Shaping a minibinder against an acyl-CoA transferase

A proline, the second of two in a row, sits in a loop of this acyl-CoA transferase from a Gammaproteobacteria bacterium, next to a helical surface of charged and aromatic side chains. A 91-residue minibinder is modelled against this site. All structures here are computed, and every verdict on binding comes from a prediction rather than a measurement.

Target sequence: MKNMFSTSCCTTPEEIRALLERAEDAVPQPRREREKPSVALVLHGPEIDIFAIGNYAKYKDIVDLAAKLDAYGIIDVKMCLSTMRRRGLDDDDVPPFVELVPYGPDEIERLKREGYIYL

Starting binder: MKKKKLRVIVKDDDEEEELDVFPGKYMIIGDNVILQVEDKDSGARFTLISEDVEMEKNSDGSLTLTLIRFPKWYRSLGFDLDDKRIEVIIE

Backbone model:
């Protein structure tokens, strides 16, 4: 299974849900231990608000789906600290399974060097 | 959110098992909790989600969360949480 990543080109809640559902459908249940996730979702645009705890009641189904896929080892959700600061969020405002990265574009380049294929 | 020292105790009837875990992260949203657990023995990291969480502040200042209701999909991961309680003590 090739590792894949997605960027903030998925800007609506429906687009994020569709990505998560496709990731669940496309990836056989992998051995979670000692394996990298099959999908990395790098959030660095306005869509980060979907994962803000202040919006949890509104996006609970999406956040819970992401938590499920994280627990299965299918997906790794990454969020740009630079974007969070511009939008008034700190690290206490997002779920604990979300990995915070300093700058989303740098993380995207790191994933490319690790062999992730852009969706 | 900084990792905190957590004690994770799985209770089943009169039996208790304390998991050996690294410090972790947690978030309480109303009566829901989301926390990240990393087992020291296997190195496996996973997310625990529970609803209807009971919270008790202990006399020593620590906080006990009692997790009873879990999503049914945990069974697909091989975790049998039916009829179990998980106590999380945050020191």
């Amino acid at each position: 299974m090739k590792n894949m990543f997605s960027t903030s080109c998925c800007t609506t809640p429906e687009e994020i849900r569709a990505l998560l559902e496709r990731a669940e459908d496309a990836v056989p249940q992998p051995r979670r231990e000692r394996e990298k996730p099959s999908v990395a979702l790098v959030l660095h645009g306005p869509e980060i608000d979907i994962f803000a705890i202040g919006n949890y009641a509104k996006y609970k189904d999406i956040v819970d789906l992401a938590a499920k896929l994280d627990a299965y080892g299918i997906i790794d959700v990454k969020m740009c600290l630079s974007t969070m600061r511009r939008r008034g969020l700190d690290d206490d405002d997002v779920p604990p399974f979300v990995e915070l990265v300093p700058y989303g574009p740098d993380e995207i380049e790191r994933l490319k060097r690790e062999g992730y294929i852009y969706l | 959110m900084k990792k905190k020292k957590l004690r994770v105790i799985v209770k089943d009837d009169d039996e208790e098992e304390e998991l050996d875990v690294f410090p972790g992260k947690y978030m309480i949203i109303g009566d829901n909790v989301i926390l990240q657990v990393e087992d020291k023995d296997s190195g496996a990291r996973f997310t625990l989600i529970s609803e209807d969480v009971e919270m008790e502040k202990n006399s020593d200042g620590s906080l006990t969360l009692t997790l009873i209701r879990f999503p049914k999909w945990y069974r697909s991961l091989g975790f049998d949480l039916d009829d179990k309680r998980i106590e999380v003590i945050i020191e």

That proline is the target's Pro96, and the binder's Met1, Lys25, Ile34 and Gln36 gather around it. The binder's Met27 lies against the target's Ile53, Val94 and Pro95, while its Ile49, Trp73, Ser76 and Leu77 meet the helical stretch from Ala67 to Tyr72. Each step mutates the binder and is compared with the reference, the best design so far.

What happens with asparagine in place of Phe70? The modelled interface improves, and this design becomes the reference. Neither side chain in this binder loop makes steady contact with the target, so the effect is probably indirect. Elsewhere, the binder's Ile49 and Glu51 settle against the target's Asp64 and Lys60, respectively. Its Met1 and Thr47 lose hydrogen bonds to the target's Asp91 and Asp70, and its Trp73 leaves the target's Lys68.

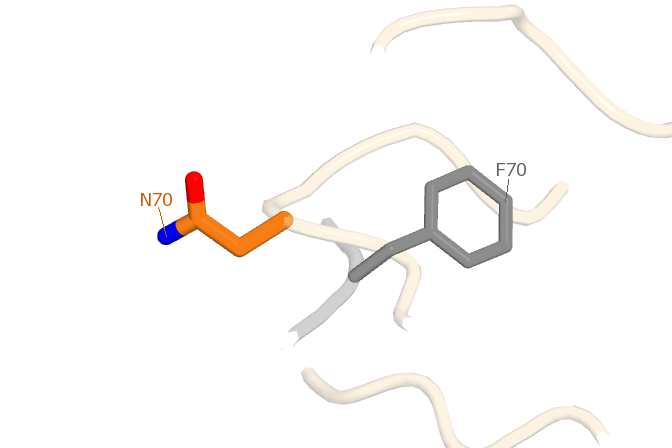
Asparagine (orange) in place of Phe70 (gray), with the old binder laid onto the new pose and no target residue (blue in the close-ups) near enough to draw. Each close-up shows one of several predicted models, with close polar atoms joined by dashes; the text counts only contacts that most of the models share.

How does the binder fare with glycine in place of Arg75 and glutamate in place of Asp82? Predicted binding is stronger, and both mutations join the reference. Arg75, in a loop, only grazes the target's Ala71 and Tyr72, whereas the glycine's backbone forms a hydrogen bond to Tyr72. The binder's Met27 also gains contact with the target's Asp92, and its Gln36 with Pro96. Position 82 has no steady contact either way. Glycine's flexibility may let the loop approach, but the pairing leaves the credit unassigned.

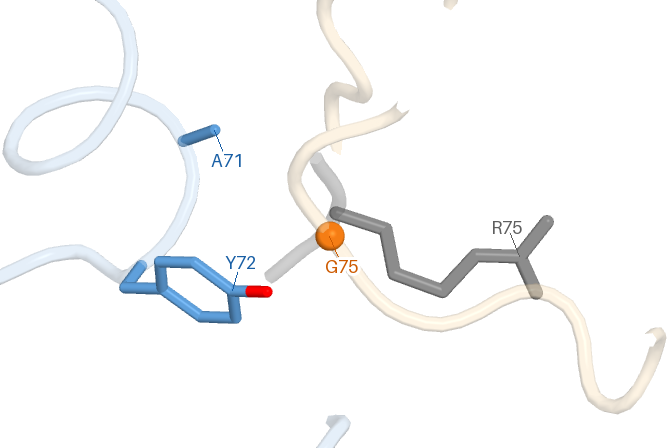
Glycine in place of Arg75, beside the target's Ala71 and Tyr72.

What follows from histidine in place of Met27 and tyrosine in place of Ile49? The modelled interface deteriorates sharply, leaving no reliable pose. In the reference, these strand residues serve different parts of the target: Met27 covers Ile53, Asp92, Val94 and Pro95, and Ile49 rests on Asp64. A polar ring may suit the first, mostly nonpolar patch poorly, and tyrosine may crowd the second. Either mutation could be responsible.

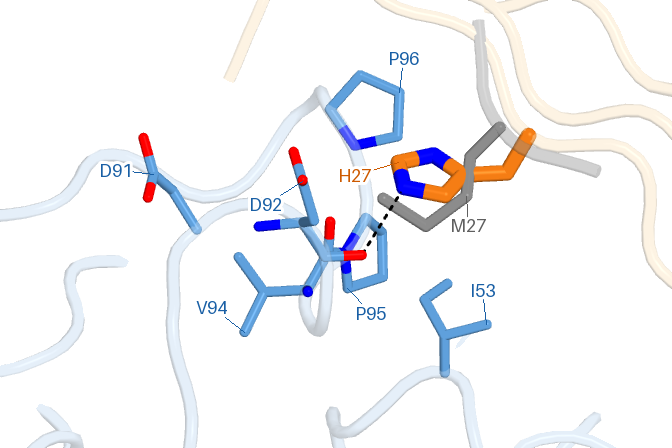
Histidine in place of Met27, with the target's Ile53, Asp92, Val94, Pro95 and Pro96.

What is the effect of glutamate in place of Gln36? It is predicted to diminish binding. From its strand, the glutamine lies against the target's Pro96 and Phe97 and forms a hydrogen bond to Asp70. Glutamate keeps only the Pro96 contact, and the binder's Met27 loses the target's Asp92. The two side chains are similar in shape, so the likely trouble is exchanging a hydrogen-bond donor for a negative charge near an aspartate.

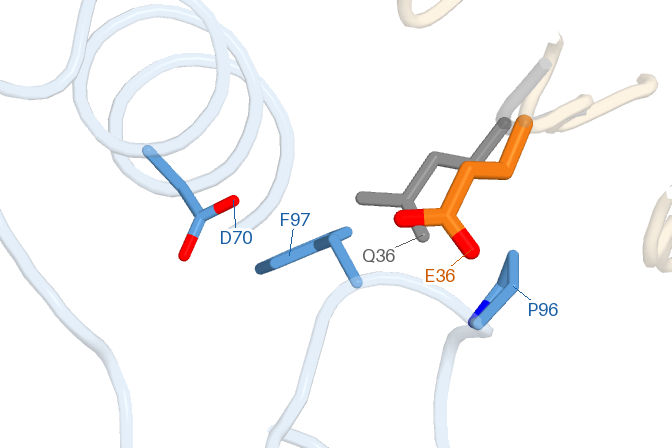
Glutamate in place of Gln36, near the target's Asp70, Pro96 and Phe97.

And lysine in place of Trp73? Predicted binding is much weaker, and the binder cannot be placed with confidence. In the reference, this strand tryptophan only brushes the target's Tyr72, so direct contacts do not explain the loss. Its large ring may support the binder's own structure.

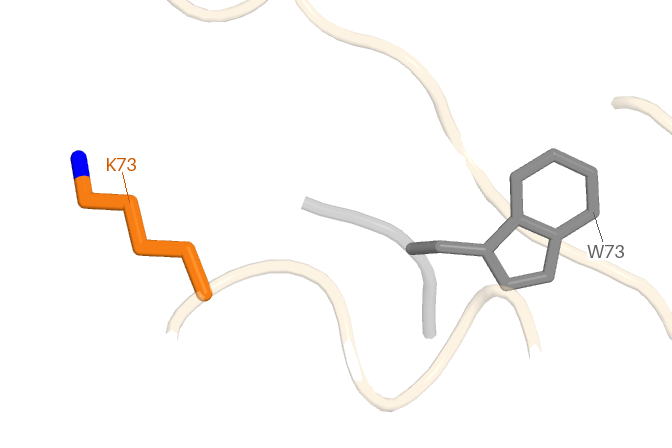
Lysine in place of Trp73, with the variant laid onto the earlier pose and no target residue close enough to show.

What comes of serine in place of Gln36 together with arginine in place of Gly75? The modelled interface deteriorates greatly, and the pose shifts. The short serine still touches the target's Pro96 but misses Asp70 and Phe97. The restored arginine has no steady contact, and the backbone hydrogen bond to the target's Tyr72 disappears. The binder's Ile49 gains the target's Ala67 while its Met27 loses Asp92. Both mutated positions give up contacts, so neither can be singled out.

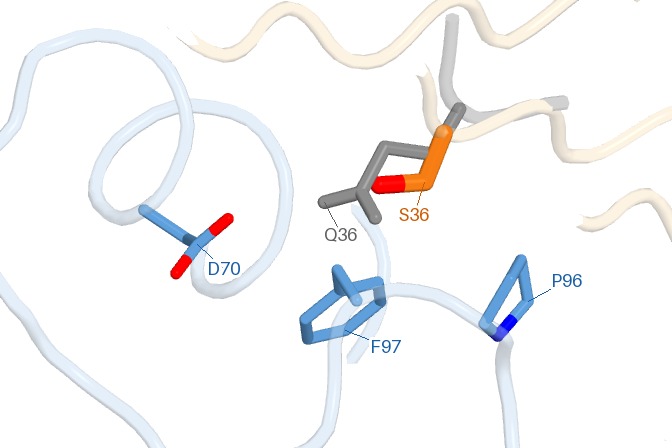
Serine in place of Gln36, with the target's Asp70, Pro96 and Phe97.

What does glutamate in place of Tyr74 do? It is predicted to diminish binding severely. The binder's tyrosine, on a strand, lies against the target's Lys68 and Tyr72. Glutamate keeps Lys68 but loses Tyr72, and the binder's Met27 again leaves the target's Asp92. An opposite charge beside the lysine apparently cannot replace the broad surface of an aromatic ring.

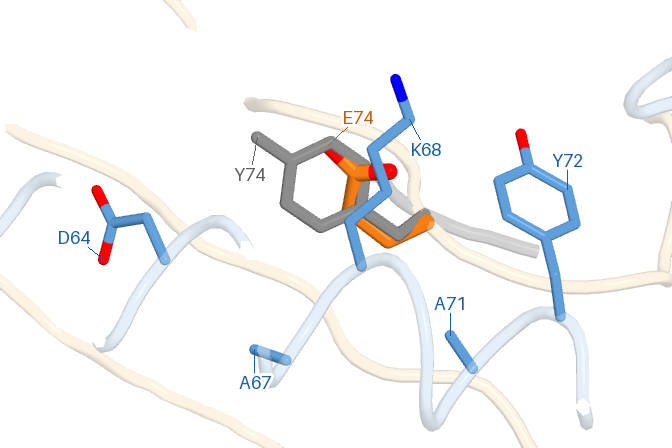
Glutamate in place of Tyr74, facing the target's Ala67, Lys68, Ala71 and Tyr72.

How does tyrosine in place of Trp73 compare? Predicted binding is weaker. Both rings scarcely reach the target's Tyr72, and the only contact lost is between the binder's Met27 and the target's Asp92. The cause is unclear, though a smaller penalty than with lysine fits the idea that aromatic bulk here helps shape the binder.

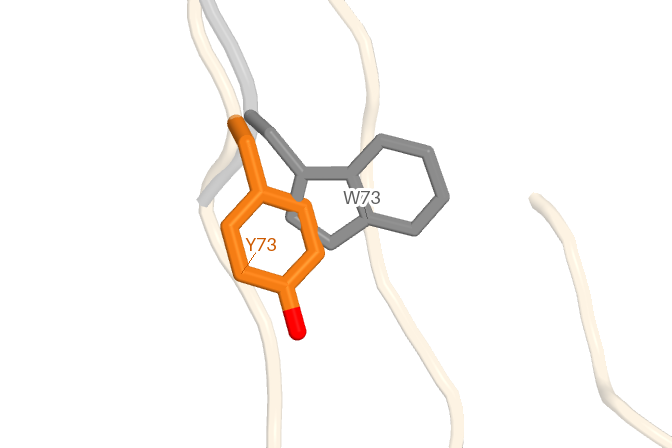
Tyrosine in place of Trp73, with no target residue within drawing range.

What about lysine in place of Ile34? The modelled interface deteriorates so much that no dependable pose remains. In the reference, this strand isoleucine rests against the target's Tyr56 and Pro96. Those rings suit a hydrocarbon side chain, and burying a charge between them is probably costly.

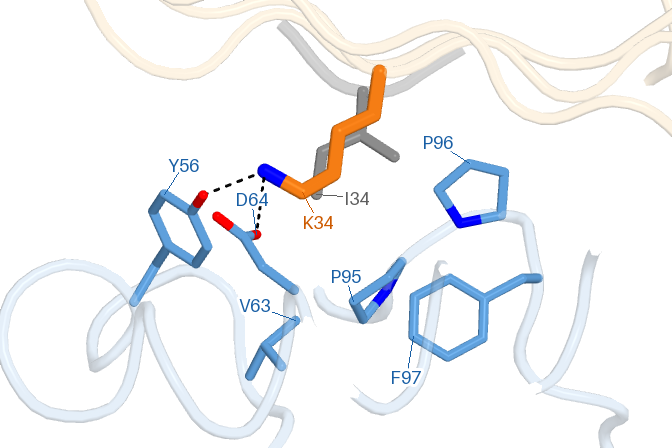
Lysine in place of Ile34, among the target's Tyr56, Val63, Pro95, Pro96 and Phe97.

Where does phenylalanine in place of Met1 lead? It is predicted to diminish binding. Either side chain at the binder's tip contacts the target's Pro96, but with phenylalanine the binder's Gln36 loses its own contact with that proline. A rigid ring may share the space less easily than flexible methionine.

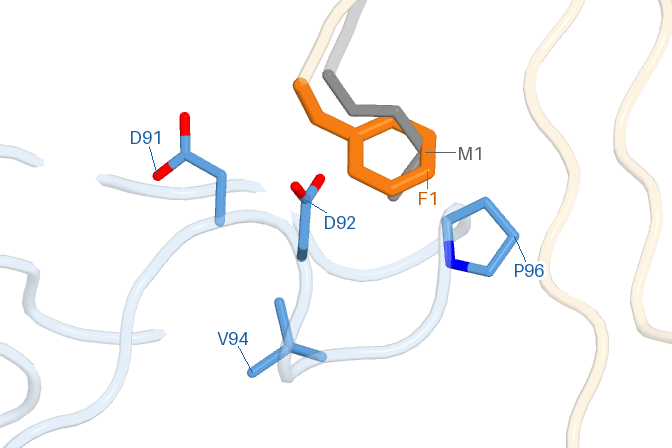
Phenylalanine in place of Met1, near the target's Asp91, Asp92, Val94 and Pro96.

What is the result of lysine in place of Ile49? Predicted binding is far weaker, with no trustworthy pose. The binder's isoleucine rests on the target's Asp64, so a positive charge might seem a natural partner. However, the target's Lys60 is also nearby, and the position may need compact nonpolar packing more than a salt bridge.

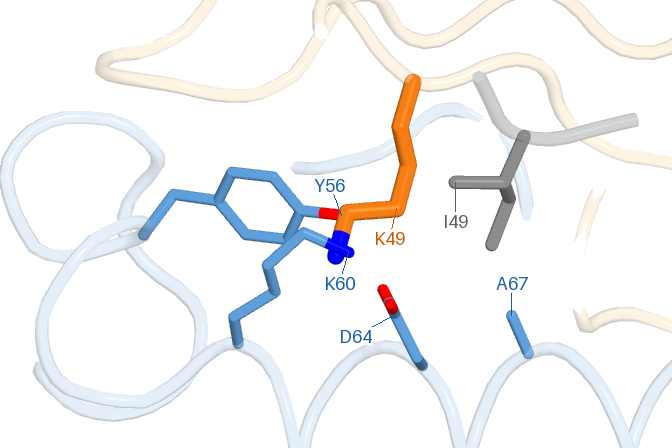
Lysine in place of Ile49, laid onto the earlier pose beside the target's Tyr56, Lys60, Asp64 and Ala67.

What changes with asparagine in place of Glu51? The modelled interface deteriorates. The glutamate, in a binder loop, lies along the target's Lys60 and forms a salt bridge with it. Asparagine offers only a neutral hydrogen bond, which suggests that the charge matters. The binder's Met27 and Gln36 also lose the target's Asp92 and Phe97, respectively.

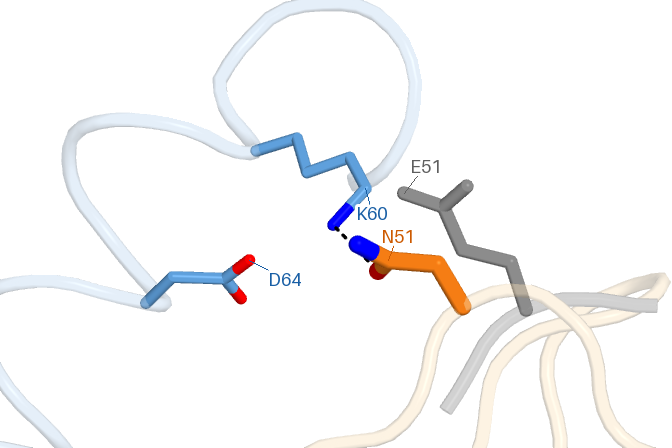
Asparagine in place of Glu51, with the target's Lys60 and Asp64.

How do arginine in place of Tyr74 and serine in place of Gly75 work together? The pair is predicted to diminish binding greatly. Arginine still lies against the target's Lys68 and Tyr72, but brings a like charge toward the lysine. Serine only skims the target's Ala71 and Tyr72, without glycine's backbone hydrogen bond. The binder's Ile49 gains the target's Ala67, and its Met27 loses Asp92. Either mutation, or both, could account for the decline.

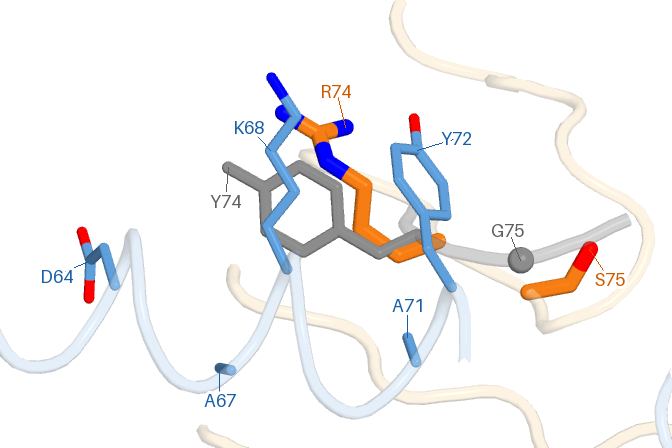
Arginine in place of Tyr74 and serine in place of Gly75, near the target's Lys68, Ala71 and Tyr72.

What happens with methionine in place of both Lys25 and Ile49? Predicted binding is much weaker, and the model finds no convincing arrangement. In the reference, the binder's Lys25, on a strand, touches the target's Pro96, and its Ile49 touches Asp64. Methionine removes a charge at the first position and a strand-favoring branched shape at the second, and the two effects cannot be separated.

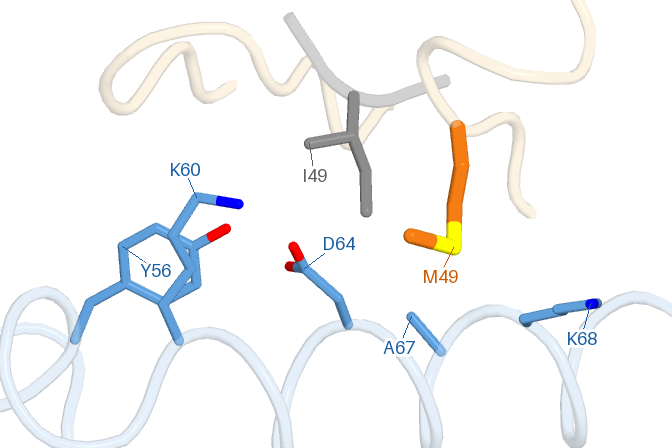
Methionine in place of Ile49, with the target's Tyr56, Lys60, Asp64, Ala67 and Lys68.

What does leucine in place of Glu51 bring? The modelled interface deteriorates markedly. Leucine cannot form the salt bridge and hardly reaches the target's Lys60. The binder's Asn32 also loses the target's Tyr56, and its Tyr74 loses Tyr72, so the disturbance seems to spread across the site.

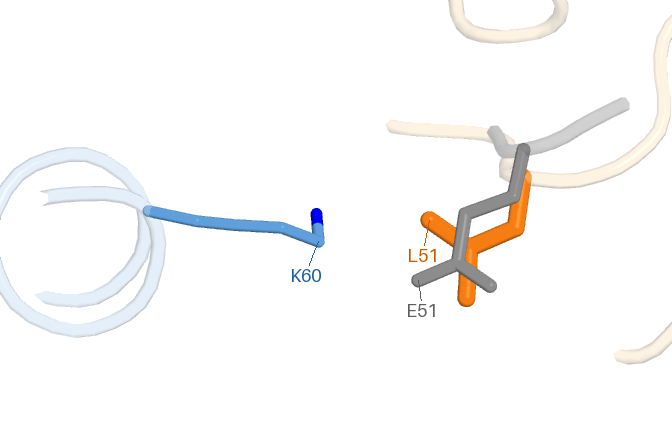
Leucine in place of Glu51, beside the target's Lys60.

And valine in place of Glu51? Predicted binding is weaker, though by less than with leucine. Valine likewise only grazes the target's Lys60. The binder's Gly43 gains a backbone hydrogen bond to the target's Arg34, perhaps softening the loss, while its Met27 leaves Asp92. Every replacement tried for Glu51 removes the salt bridge, the likeliest shared cause.

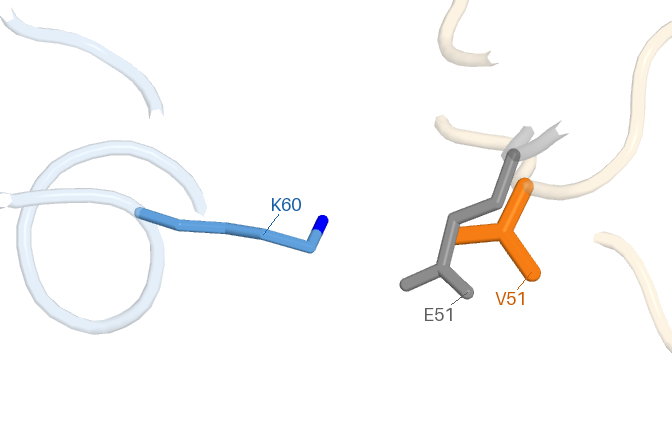
Valine in place of Glu51, beside the target's Lys60.

What is the effect of threonine in place of Ala44? It is predicted to boost binding greatly, and this design becomes the reference. The binder's alanine just brushes the target's Arg32, and threonine has no steady contact at all. Elsewhere, the binder's Ile34 gains the target's Pro95. Contacts alone hardly explain so large a gain, but threonine favors strands and may steady the one it occupies.

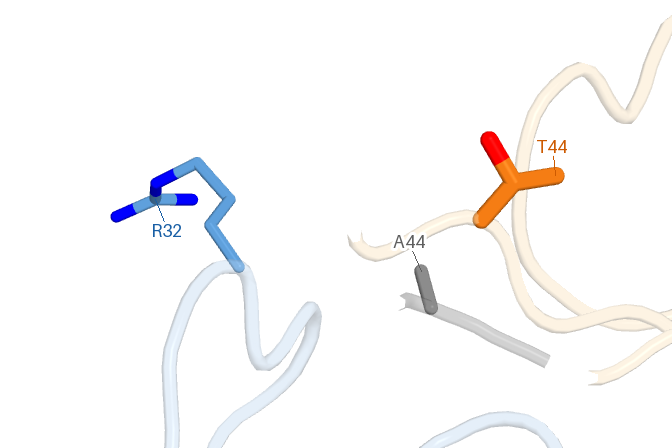
Threonine in place of Ala44, with the target's Arg32.

That design is the best overall. It carries threonine in place of Ala44, asparagine in place of Phe70, glycine in place of Arg75 and glutamate in place of Asp82. Its interface is confidently modelled, and predicted binding is far stronger than at the start.

Final binder: MKKKKLRVIVKDDDEEEELDVFPGKYMIIGDNVILQVEDKDSGTRFTLISEDVEMEKNSDGSLTLTLIRNPKWYGSLGFDLEDKRIEVIIE

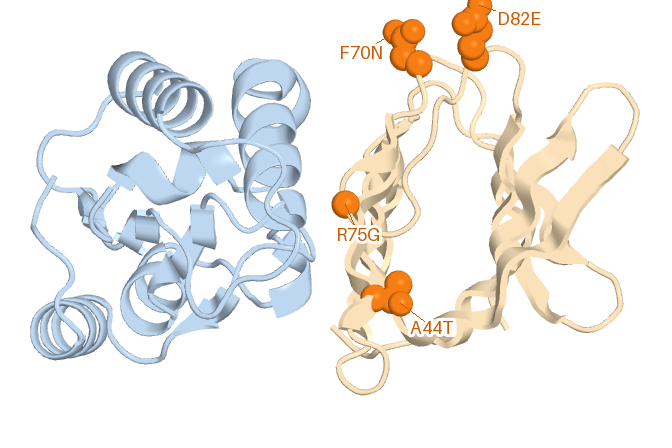
The final complex, with the target pale blue, the binder pale orange and the side chains that differ from the start as orange spheres.

For this target, the predictions favor nonpolar cover over Ile53, Tyr56, Val94, Pro95 and Pro96, supplied by the binder's Met1, Met27, Ile29 and Ile34, with its Lys25 and neutral Gln36 also meeting Pro96. Along the target's helical surface, they favor an acidic side chain at binder position 51 for Lys60, isoleucine at 49 against Asp64, and an aromatic ring at 74 against Lys68 and Tyr72. The binder's Gly75 adds a backbone hydrogen bond to Tyr72, though it is never varied alone. Its Arg45, never varied, forms a salt bridge with the target's Asp70 while lying close to the like-charged Arg34.

The predictions also favor the binder's Thr44, Asn70 and Trp73, despite their having little or no target contact. They argue against lysine at binder positions 34, 49 or 73, glutamate at 36 or 74, phenylalanine at 1, and removing the negative charge at 51.